The target is the conjugal transfer protein TrbH from Herbaspirillum.

Target sequence: MNRIFLMLLLSLATLTSACTTRQYGNFLAPAPFDQGKLAEDVVRQLIVLYAPAHTRIDMQQATPDPFGQALVKALRADGYAVSEYAPPDTATARKPSSTDALPLRYVLDRAGDMGGNLYHVSLQIGNQTVARPYLVQDGVISPAGYWVRKE

Starting minibinder: SEEEREFLERQWRRLERLYDTFQAIGPGGELSEIVLELMIRFRRKLERLLRRAKSEEVKEELRRLIEALDEMLEEYYRLKRERRAA

Co-folded model of the target and the binder:
């Protein structure tokens, strides 16, 4: 068990020297399932962890994709204050994010090669990452396992 | 090269997703055999890529990917045996 984790850490260290972008975002071609339902499950987990009235979310990636759009909409609908991503080179901005804001990134991807019906969501929330697999049957997506914490 | 680096990053990302899924479903869930099938199919793909790779850097990294995946497979079978013994 620890050897697999160690190998993943070693591979990340190697890629850090060469990789410019830790790969967050939606890695799916258009998916045949309701991404709003997926976003609702993600927000349900966030509500358990962070009360909406006391939490401002600072999105750490652009959300032009259907899941990202649904996620931001669901977060706001449940009362979170959400700051959408502004790229640094285009922002005159800044209103720097509050240090109390909760940074949020996500991955939406397949859990394996093409042809499978298992999907993967991971969320980087603050300093931790959590992940959950999902199963799609007849166009309906549902959780396929527990949220697990990654280091 | 940059193309080779991006290709290898994609393979490690797929392994990471698969590892997370394996951890979340566990060895005794009804979906554990789907995860096993995904691990086996990914291993076959990595073996094919290894045979076709021309760069020694890519070959070495593919061997590391296969080794990590083999450790996942060993863990799957170990946990499966432990559940049967319980």
């Amino acid at each position: 068990m620890n050897r697999i984790f160690l190998m993943l850490l070693l591979s990340l260290a190697t890629l850090t020297s060469a990789c410019t972008t830790r790969q967050y975002g939606n890695f799916l071609a258009p998916a045949p399932f309701d991404q709003g339902k997926l976003a609702e499950d993600v927000v349900r987990q966030l509500i358990v962890l962070y009360a909406p009235a006391h939490t401002r979310i600072d999105m750490q990636q652009a959300t032009p994709d259907p899941f990202g759009q649904a996620l931001v909409k669901a977060l706001r609908a449940d009362g979170y204050a959400v700051s959408e991503y502004a790229p640094p080179d285009t922002a005159t901005a800044r209103k720097p994010s509050s240090t109390d804001a909760l940074p949020l990134r996500y991955v939406l991807d397949r859990a394996g090669d093409m042809g499978g019906n298992l999907y993967h969501v991971s969320l980087q929330i603050g300093n931790q990452t959590v992940a959950r697999p999902y199963l799609v049957q007849d166009g309906v997506i549902s959780p396929a396992g527990y949220w697990v914490r990654k280091e | 090269s940059e193309e080779e680096r991006e290709f290898l990053e994609r393979q490690w990302r797929r392994l990471e997703r698969l590892y997370d899924t394996f951890q979340a479903i566990g060895p005794g869930g009804e979906l554990s055999e789907i995860v096993l099938e995904l691990m086996i199919r990914f291993r076959r793909k990595l073996e094919r890529l290894l045979r076709r790779a021309k760069s020694e850097e890519v070959k070495e990294e593919l061997r590391r990917l296969i080794e990590a995946l083999d450790e996942m497979l060993e863990e799957y079978y170990r946990l499966k045996r432990e559940r049967r013994a319980a």

All structures and binding changes described here came from computation, with nothing measured at the bench.

The first variant, p.Arg5Ile in the binder's helix 1, performed on a par with the starting design in silico. Arginine had no stable partner, whereas isoleucine lay against the target's Cys19. That small nonpolar contact brought no predicted advantage, so the starting design remained the reference.

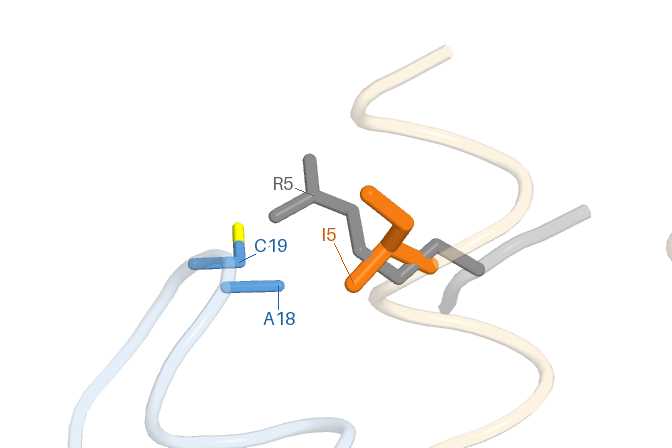
The binder's p.Arg5Ile near target Ala18 and Cys19, with the old side chain gray, the new one orange and the target blue. Only one of the repeated predictions is pictured each time, with dashes for its possible hydrogen bonds; a bond that most other predictions lack is treated as absent in the text.

Combining p.Leu38Lys and p.Lys45Tyr in helix 2 with p.Arg64Lys in helix 3 underperformed in silico. Leu38 had rested on the target's Gly112 and Lys45 had formed a salt bridge with its Asp113, while Arg64 had no lasting contact. Losing the nonpolar patch or the charge pair may have mattered, but no reliable bound arrangement emerged.

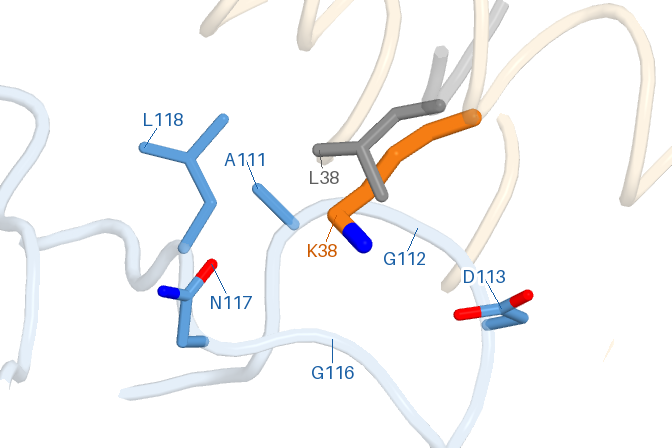
The p.Leu38Lys site beside target Ala111, Gly112, Asp113 and Leu118.

Together, p.Glu9Gln, p.Arg13Gln and p.Ala24Gly in helix 1 outperformed the reference in silico and replaced it. Gln9 made a new hydrogen bond to the backbone of target Thr21, and position 13 moved from target Phe27 to Gln23. Gly24 traded alanine's contact with target Pro133 for a backbone-to-backbone hydrogen bond with Tyr146, perhaps because dropping the methyl group allowed a closer approach. No single mutation could be credited.

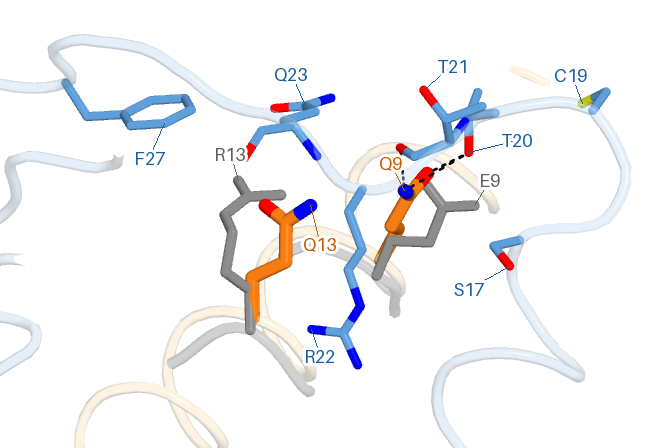
The p.Glu9Gln and p.Arg13Gln sites with target Thr21, Arg22, Gln23 and Phe27.

A variant carrying p.Glu16Phe, p.Asp20Asn and p.Ile25Phe, all in helix 1, underperformed severely in silico. Glu16 had paired with target Arg22 and Lys150, Asp20 also with Lys150, and Ile25 had nestled against Leu118, Pro133 and Ala144. The complex could not be modelled dependably, but removing both negative charges and crowding a nonpolar patch were plausible causes.

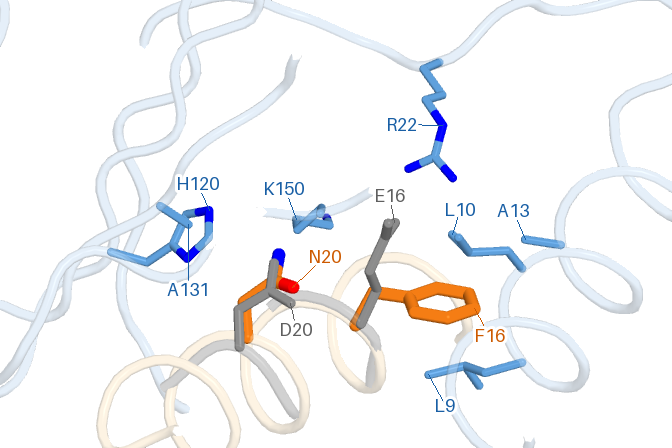
The p.Glu16Phe and p.Asp20Asn sites, overlaid on the reference pose, near target Arg22, His120 and Lys150.

With p.Arg41Tyr in helix 2, predicted binding was essentially unchanged. The ring reached target Asp113 and Met114, where arginine had made no consistent contact. The extra packing earned nothing, and the mutation was not kept.

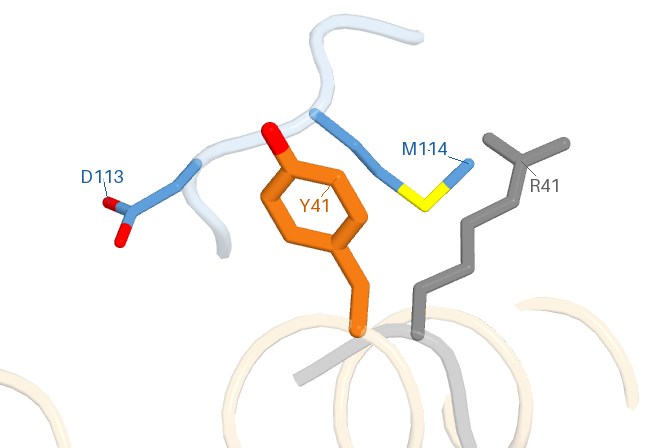
The p.Arg41Tyr site next to target Asp113 and Met114.

The helix 1 mutations p.Arg17Glu, p.Asp20Lys and p.Ile25Val together underperformed by a wide margin in silico. Arg17 had formed a salt bridge with target Asp109, and Asp20 with Lys150. Reversing both charges would be expected to turn attraction into repulsion, while valine offered less surface to target Leu118 and Pro133. No trustworthy pose was available to check either idea.

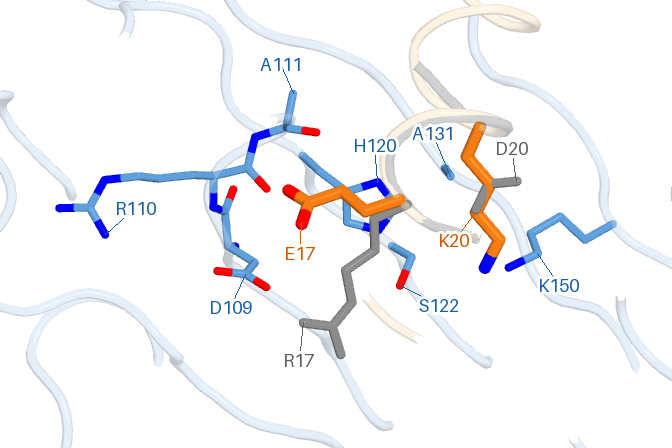
The p.Arg17Glu and p.Asp20Lys sites, overlaid on the reference pose, near target Asp109, His120 and Lys150.

On its own, p.Leu38Glu underperformed in silico. Leucine had covered target Ala111 and Gly112, whereas glutamate hydrogen-bonded to the backbone of Asp113. The binder shifted, and its Gln9 lost the bond to Thr21. A charged group was probably a poor substitute for a nonpolar one here, especially beside an acidic target residue.

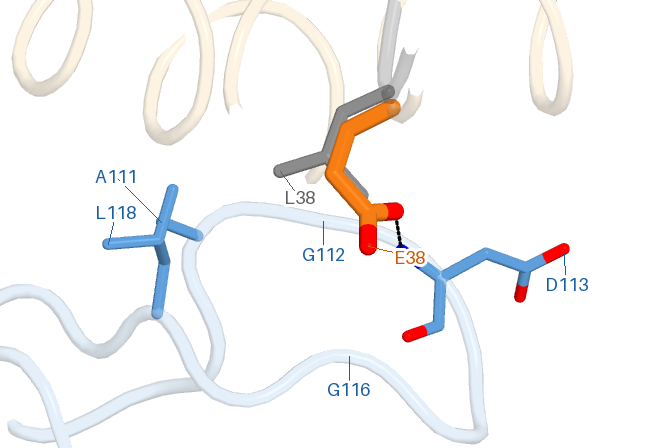
The p.Leu38Glu site with target Ala111, Gly112 and Asp113.

Joining p.Trp12Arg and p.Tyr19Arg in helix 1 to p.Leu38Glu also underperformed in silico. Trp12 had leaned on target Leu12, and Tyr19 on Phe5, Leu6 and Leu9; neither arginine found a regular partner on that greasy stretch. Glu38 again bonded to the Asp113 backbone, and the binder moved. Since p.Leu38Glu was unfavorable alone, the cost of losing the rings remained unclear.

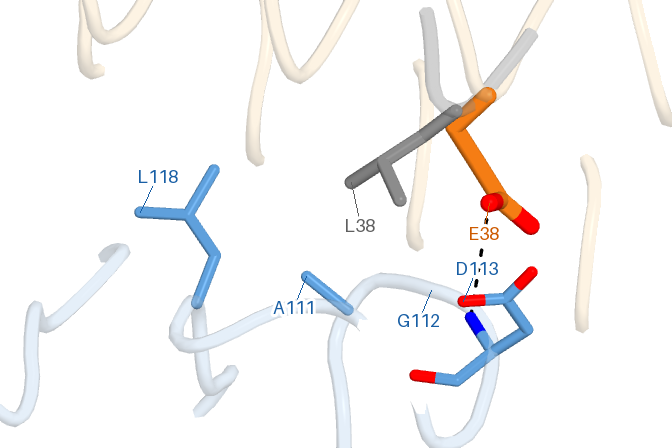
The p.Leu38Glu site in this combination, near target Gly112, Asp113 and Leu118.

Next came p.Gln23Ile, p.Leu31Ile and p.Glu61Ile, one per helix, which heavily underperformed in silico. Gln23 had touched target Val148, Leu31 had sat against Leu135 and Ala144, and Glu61 had only grazed Thr16. Isoleucine branches closer to the backbone than leucine and may have fitted poorly at position 31, but without a credible pose the cause stayed open.

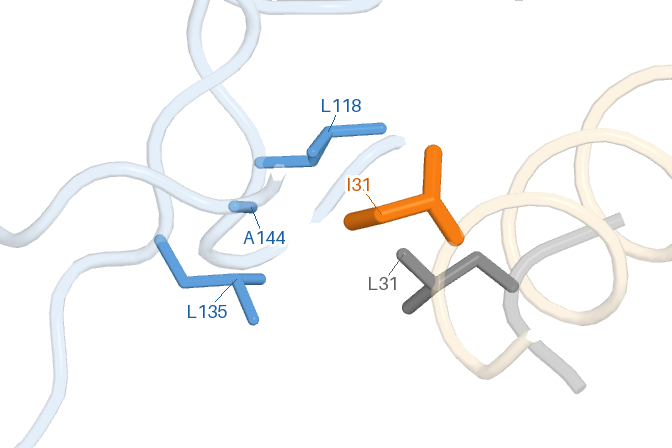
The p.Leu31Ile site among target Leu118, Leu135 and Ala144.

The helix 2 mutation p.Ile34Arg matched the reference in silico and was set aside. Packing against target Leu118 gave way to a hydrogen bond with Asn117, apparently an even trade.

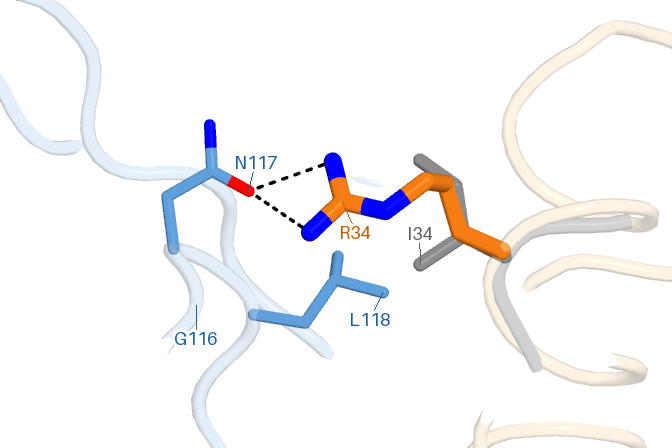
The p.Ile34Arg site beside target Asn117 and Leu118.

The single mutation p.Glu16Lys underperformed in silico. Glutamate's salt bridges to target Arg22 and Lys150 disappeared, lysine found no replacement, and the binder shifted. This isolated charge reversal suggested that the basic patch favors an acidic partner.

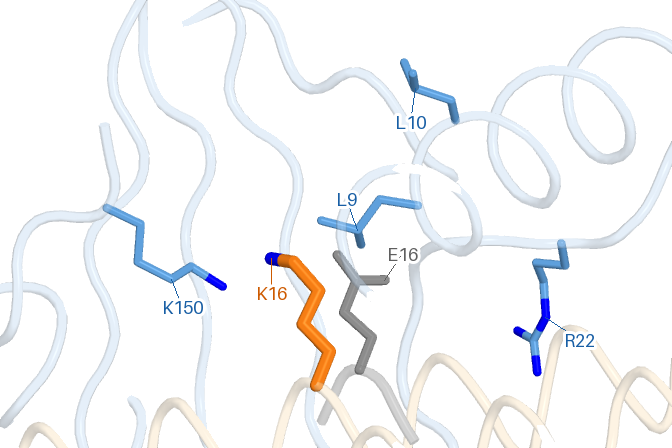
The p.Glu16Lys site near target Arg22 and Lys150.

In helix 3, p.Arg78Ala made no real difference in silico and was not retained. Neither side chain engaged the target consistently. The binder's Gln9 lost its hydrogen bond to Thr21, hinting that this bond was dispensable.

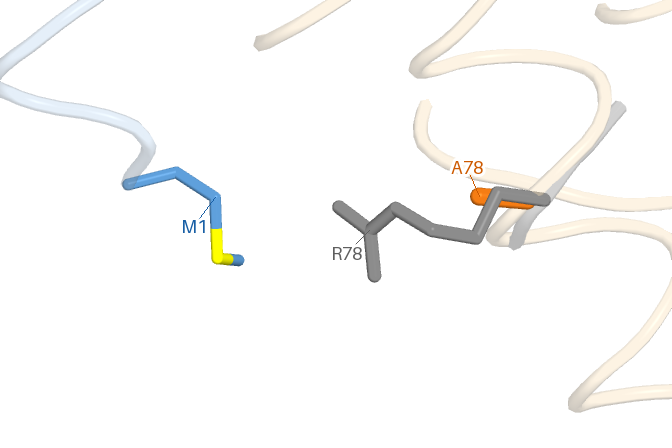
The p.Arg78Ala site near target Met1.

The variant p.Phe42Met, in helix 2, outperformed in silico and became the reference. Neither residue held a stable contact with the target. Elsewhere, binder Gln13 gained a hydrogen bond to the backbone of Arg22, and Tyr19 one to Arg3. Flexible methionine may have let the helices settle differently, but contacts at the site did not explain the gain.

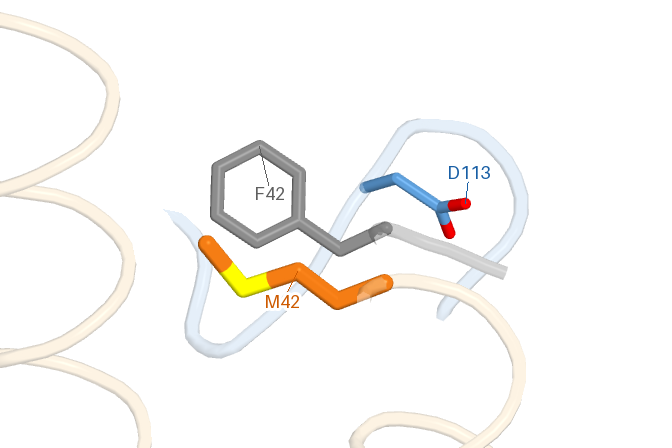
The p.Phe42Met site near target Asp113.

Adding p.Arg14Met in helix 1 outperformed that reference in silico and was carried forward. Arginine had only brushed target Ala111, while methionine lay against Arg110 and Gly112. The binder repositioned, bringing its Trp12 onto target Leu8 and Ser11. An uncharged side chain might sit more easily beside Arg110, though the wider rearrangement could also have contributed.

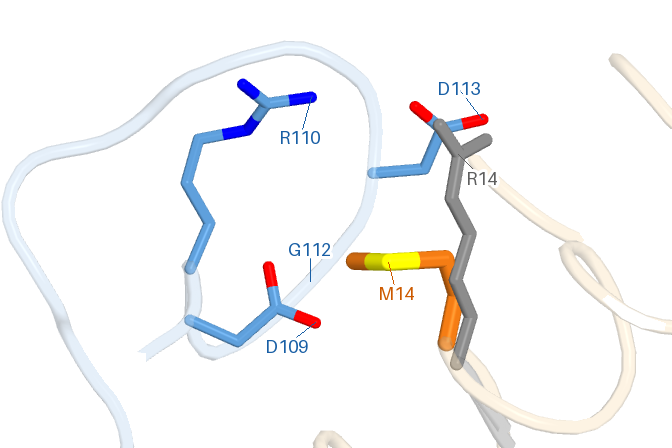
The p.Arg14Met site with target Asp109, Arg110 and Gly112.

Retested in this background, p.Ile34Arg again came out level in silico and was dropped. Arginine bonded to target Asn117 and this time also kept the packing on Leu118, as its long aliphatic stem allows. The binder shifted, however, and its Trp12 left Leu8 and Ser11.

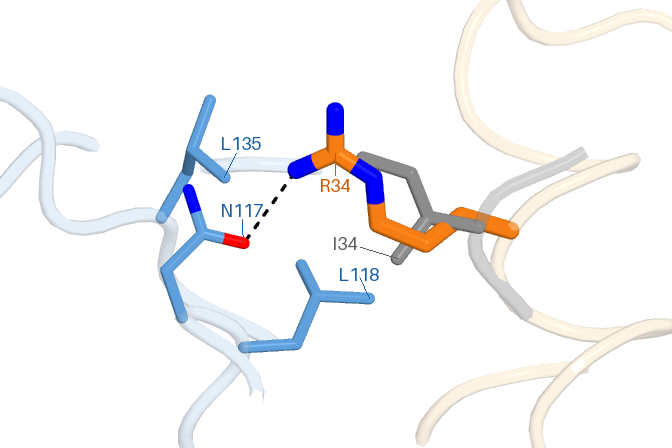
The p.Ile34Arg site with target Asn117, Leu118 and Leu135.

Predicted binding held steady with p.Leu49Asp in helix 2, and the reference stayed. Neither residue had a persistent target partner. Binder Met14 lost its contacts with Arg110 and Gly112 without evident cost, a reason not to attribute its earlier benefit to those contacts alone.

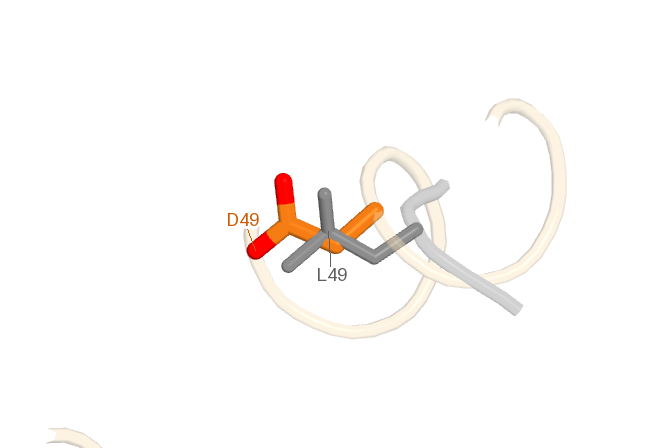
The p.Leu49Asp site, with no target residue close enough to draw.

The helix 1 trio p.Glu6Tyr, p.Gln9Val and p.Met14His neither outperformed nor underperformed in silico, and was not adopted. Tyr6 packed against target Thr21 in place of glutamate's hydrogen bond to Thr20. Val9 kept glutamine's contacts with Leu15 and Thr21 and added Thr16, while His14 touched Gly112 and Asp113 instead of Arg110. Individual gains and losses may have cancelled.

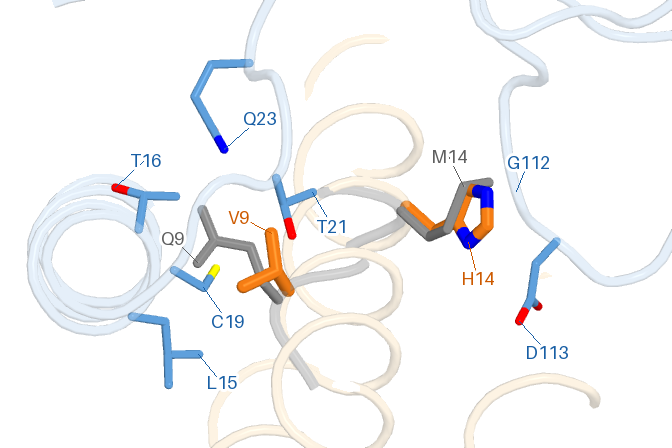
The p.Gln9Val and p.Met14His sites with target Leu15, Thr16, Thr21, Gly112 and Asp113.

When p.Arg41Tyr was tried on this reference, it underperformed sharply in silico. Arg41 had only skimmed target Met114, and the tyrosine variant yielded no convincing complex. So slight a contact did not explain the drop. The same mutation had been neutral before Met42 and Met14 arrived, suggesting that its effect depended on the background.

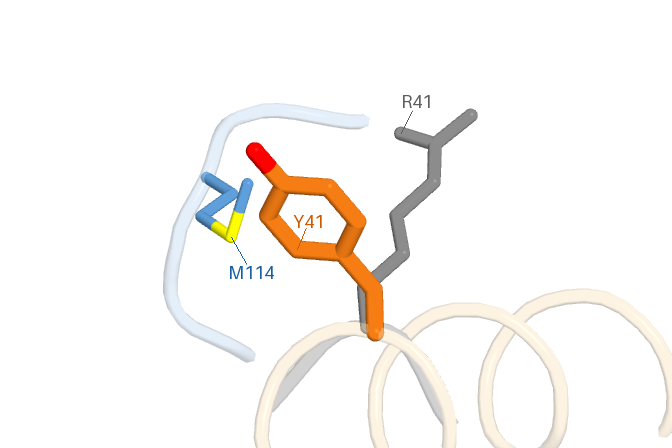
The p.Arg41Tyr site, overlaid on the reference pose, near target Met114.

The best design overall carried p.Glu9Gln, p.Arg13Gln, p.Arg14Met, p.Ala24Gly and p.Phe42Met. It far outperformed the starting design in silico, with a confidently predicted interface.

Final sequence: SEEEREFLQRQWQMLERLYDTFQGIGPGGELSEIVLELMIRMRRKLERLLRRAKSEEVKEELRRLIEALDEMLEEYYRLKRERRAA

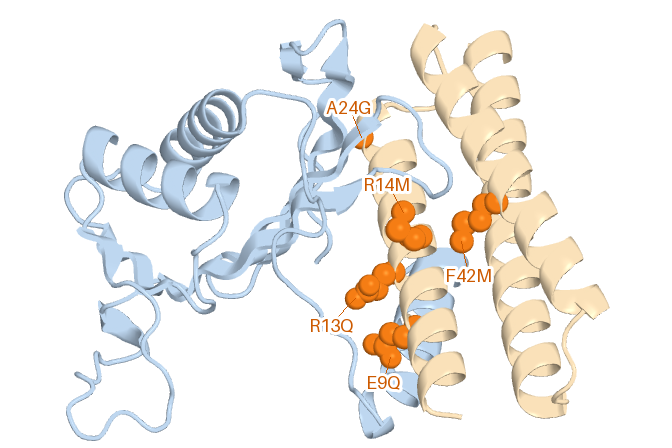
The final complex, with the target pale blue, the binder pale orange and side chains that differ from the start as orange spheres.

For TrbH, the predictions favor an interface led by helix 1 with complementary charges: acidic binder residues at 16 and 20 facing target Lys150, and arginine at 17 facing Asp109. Only position 16 was tested alone. In the final model, binder Arg10 also paired with Asp109, Lys45 with Asp113, and Glu71 with Arg3.

Around those pairs, the models favor nonpolar binder residues: Ile25 and Leu31 against the target's Leu118, Pro133 and Leu135, and Trp12 and Tyr19 along its hydrophobic N-terminal helix, though none was varied alone. They also favor methionine at 14 and 42, and Gln9, Gln13 and Gly24 as a set, with Gln13 and Gly24 bonding to the backbone of target loops. Position 34 accepted either isoleucine or arginine.

The predictions argue against reversing the central charges, replacing Leu38 with a charged residue, and placing tyrosine at 41 once both methionines are present. Extra contacts at the periphery were often not enough to improve predicted binding.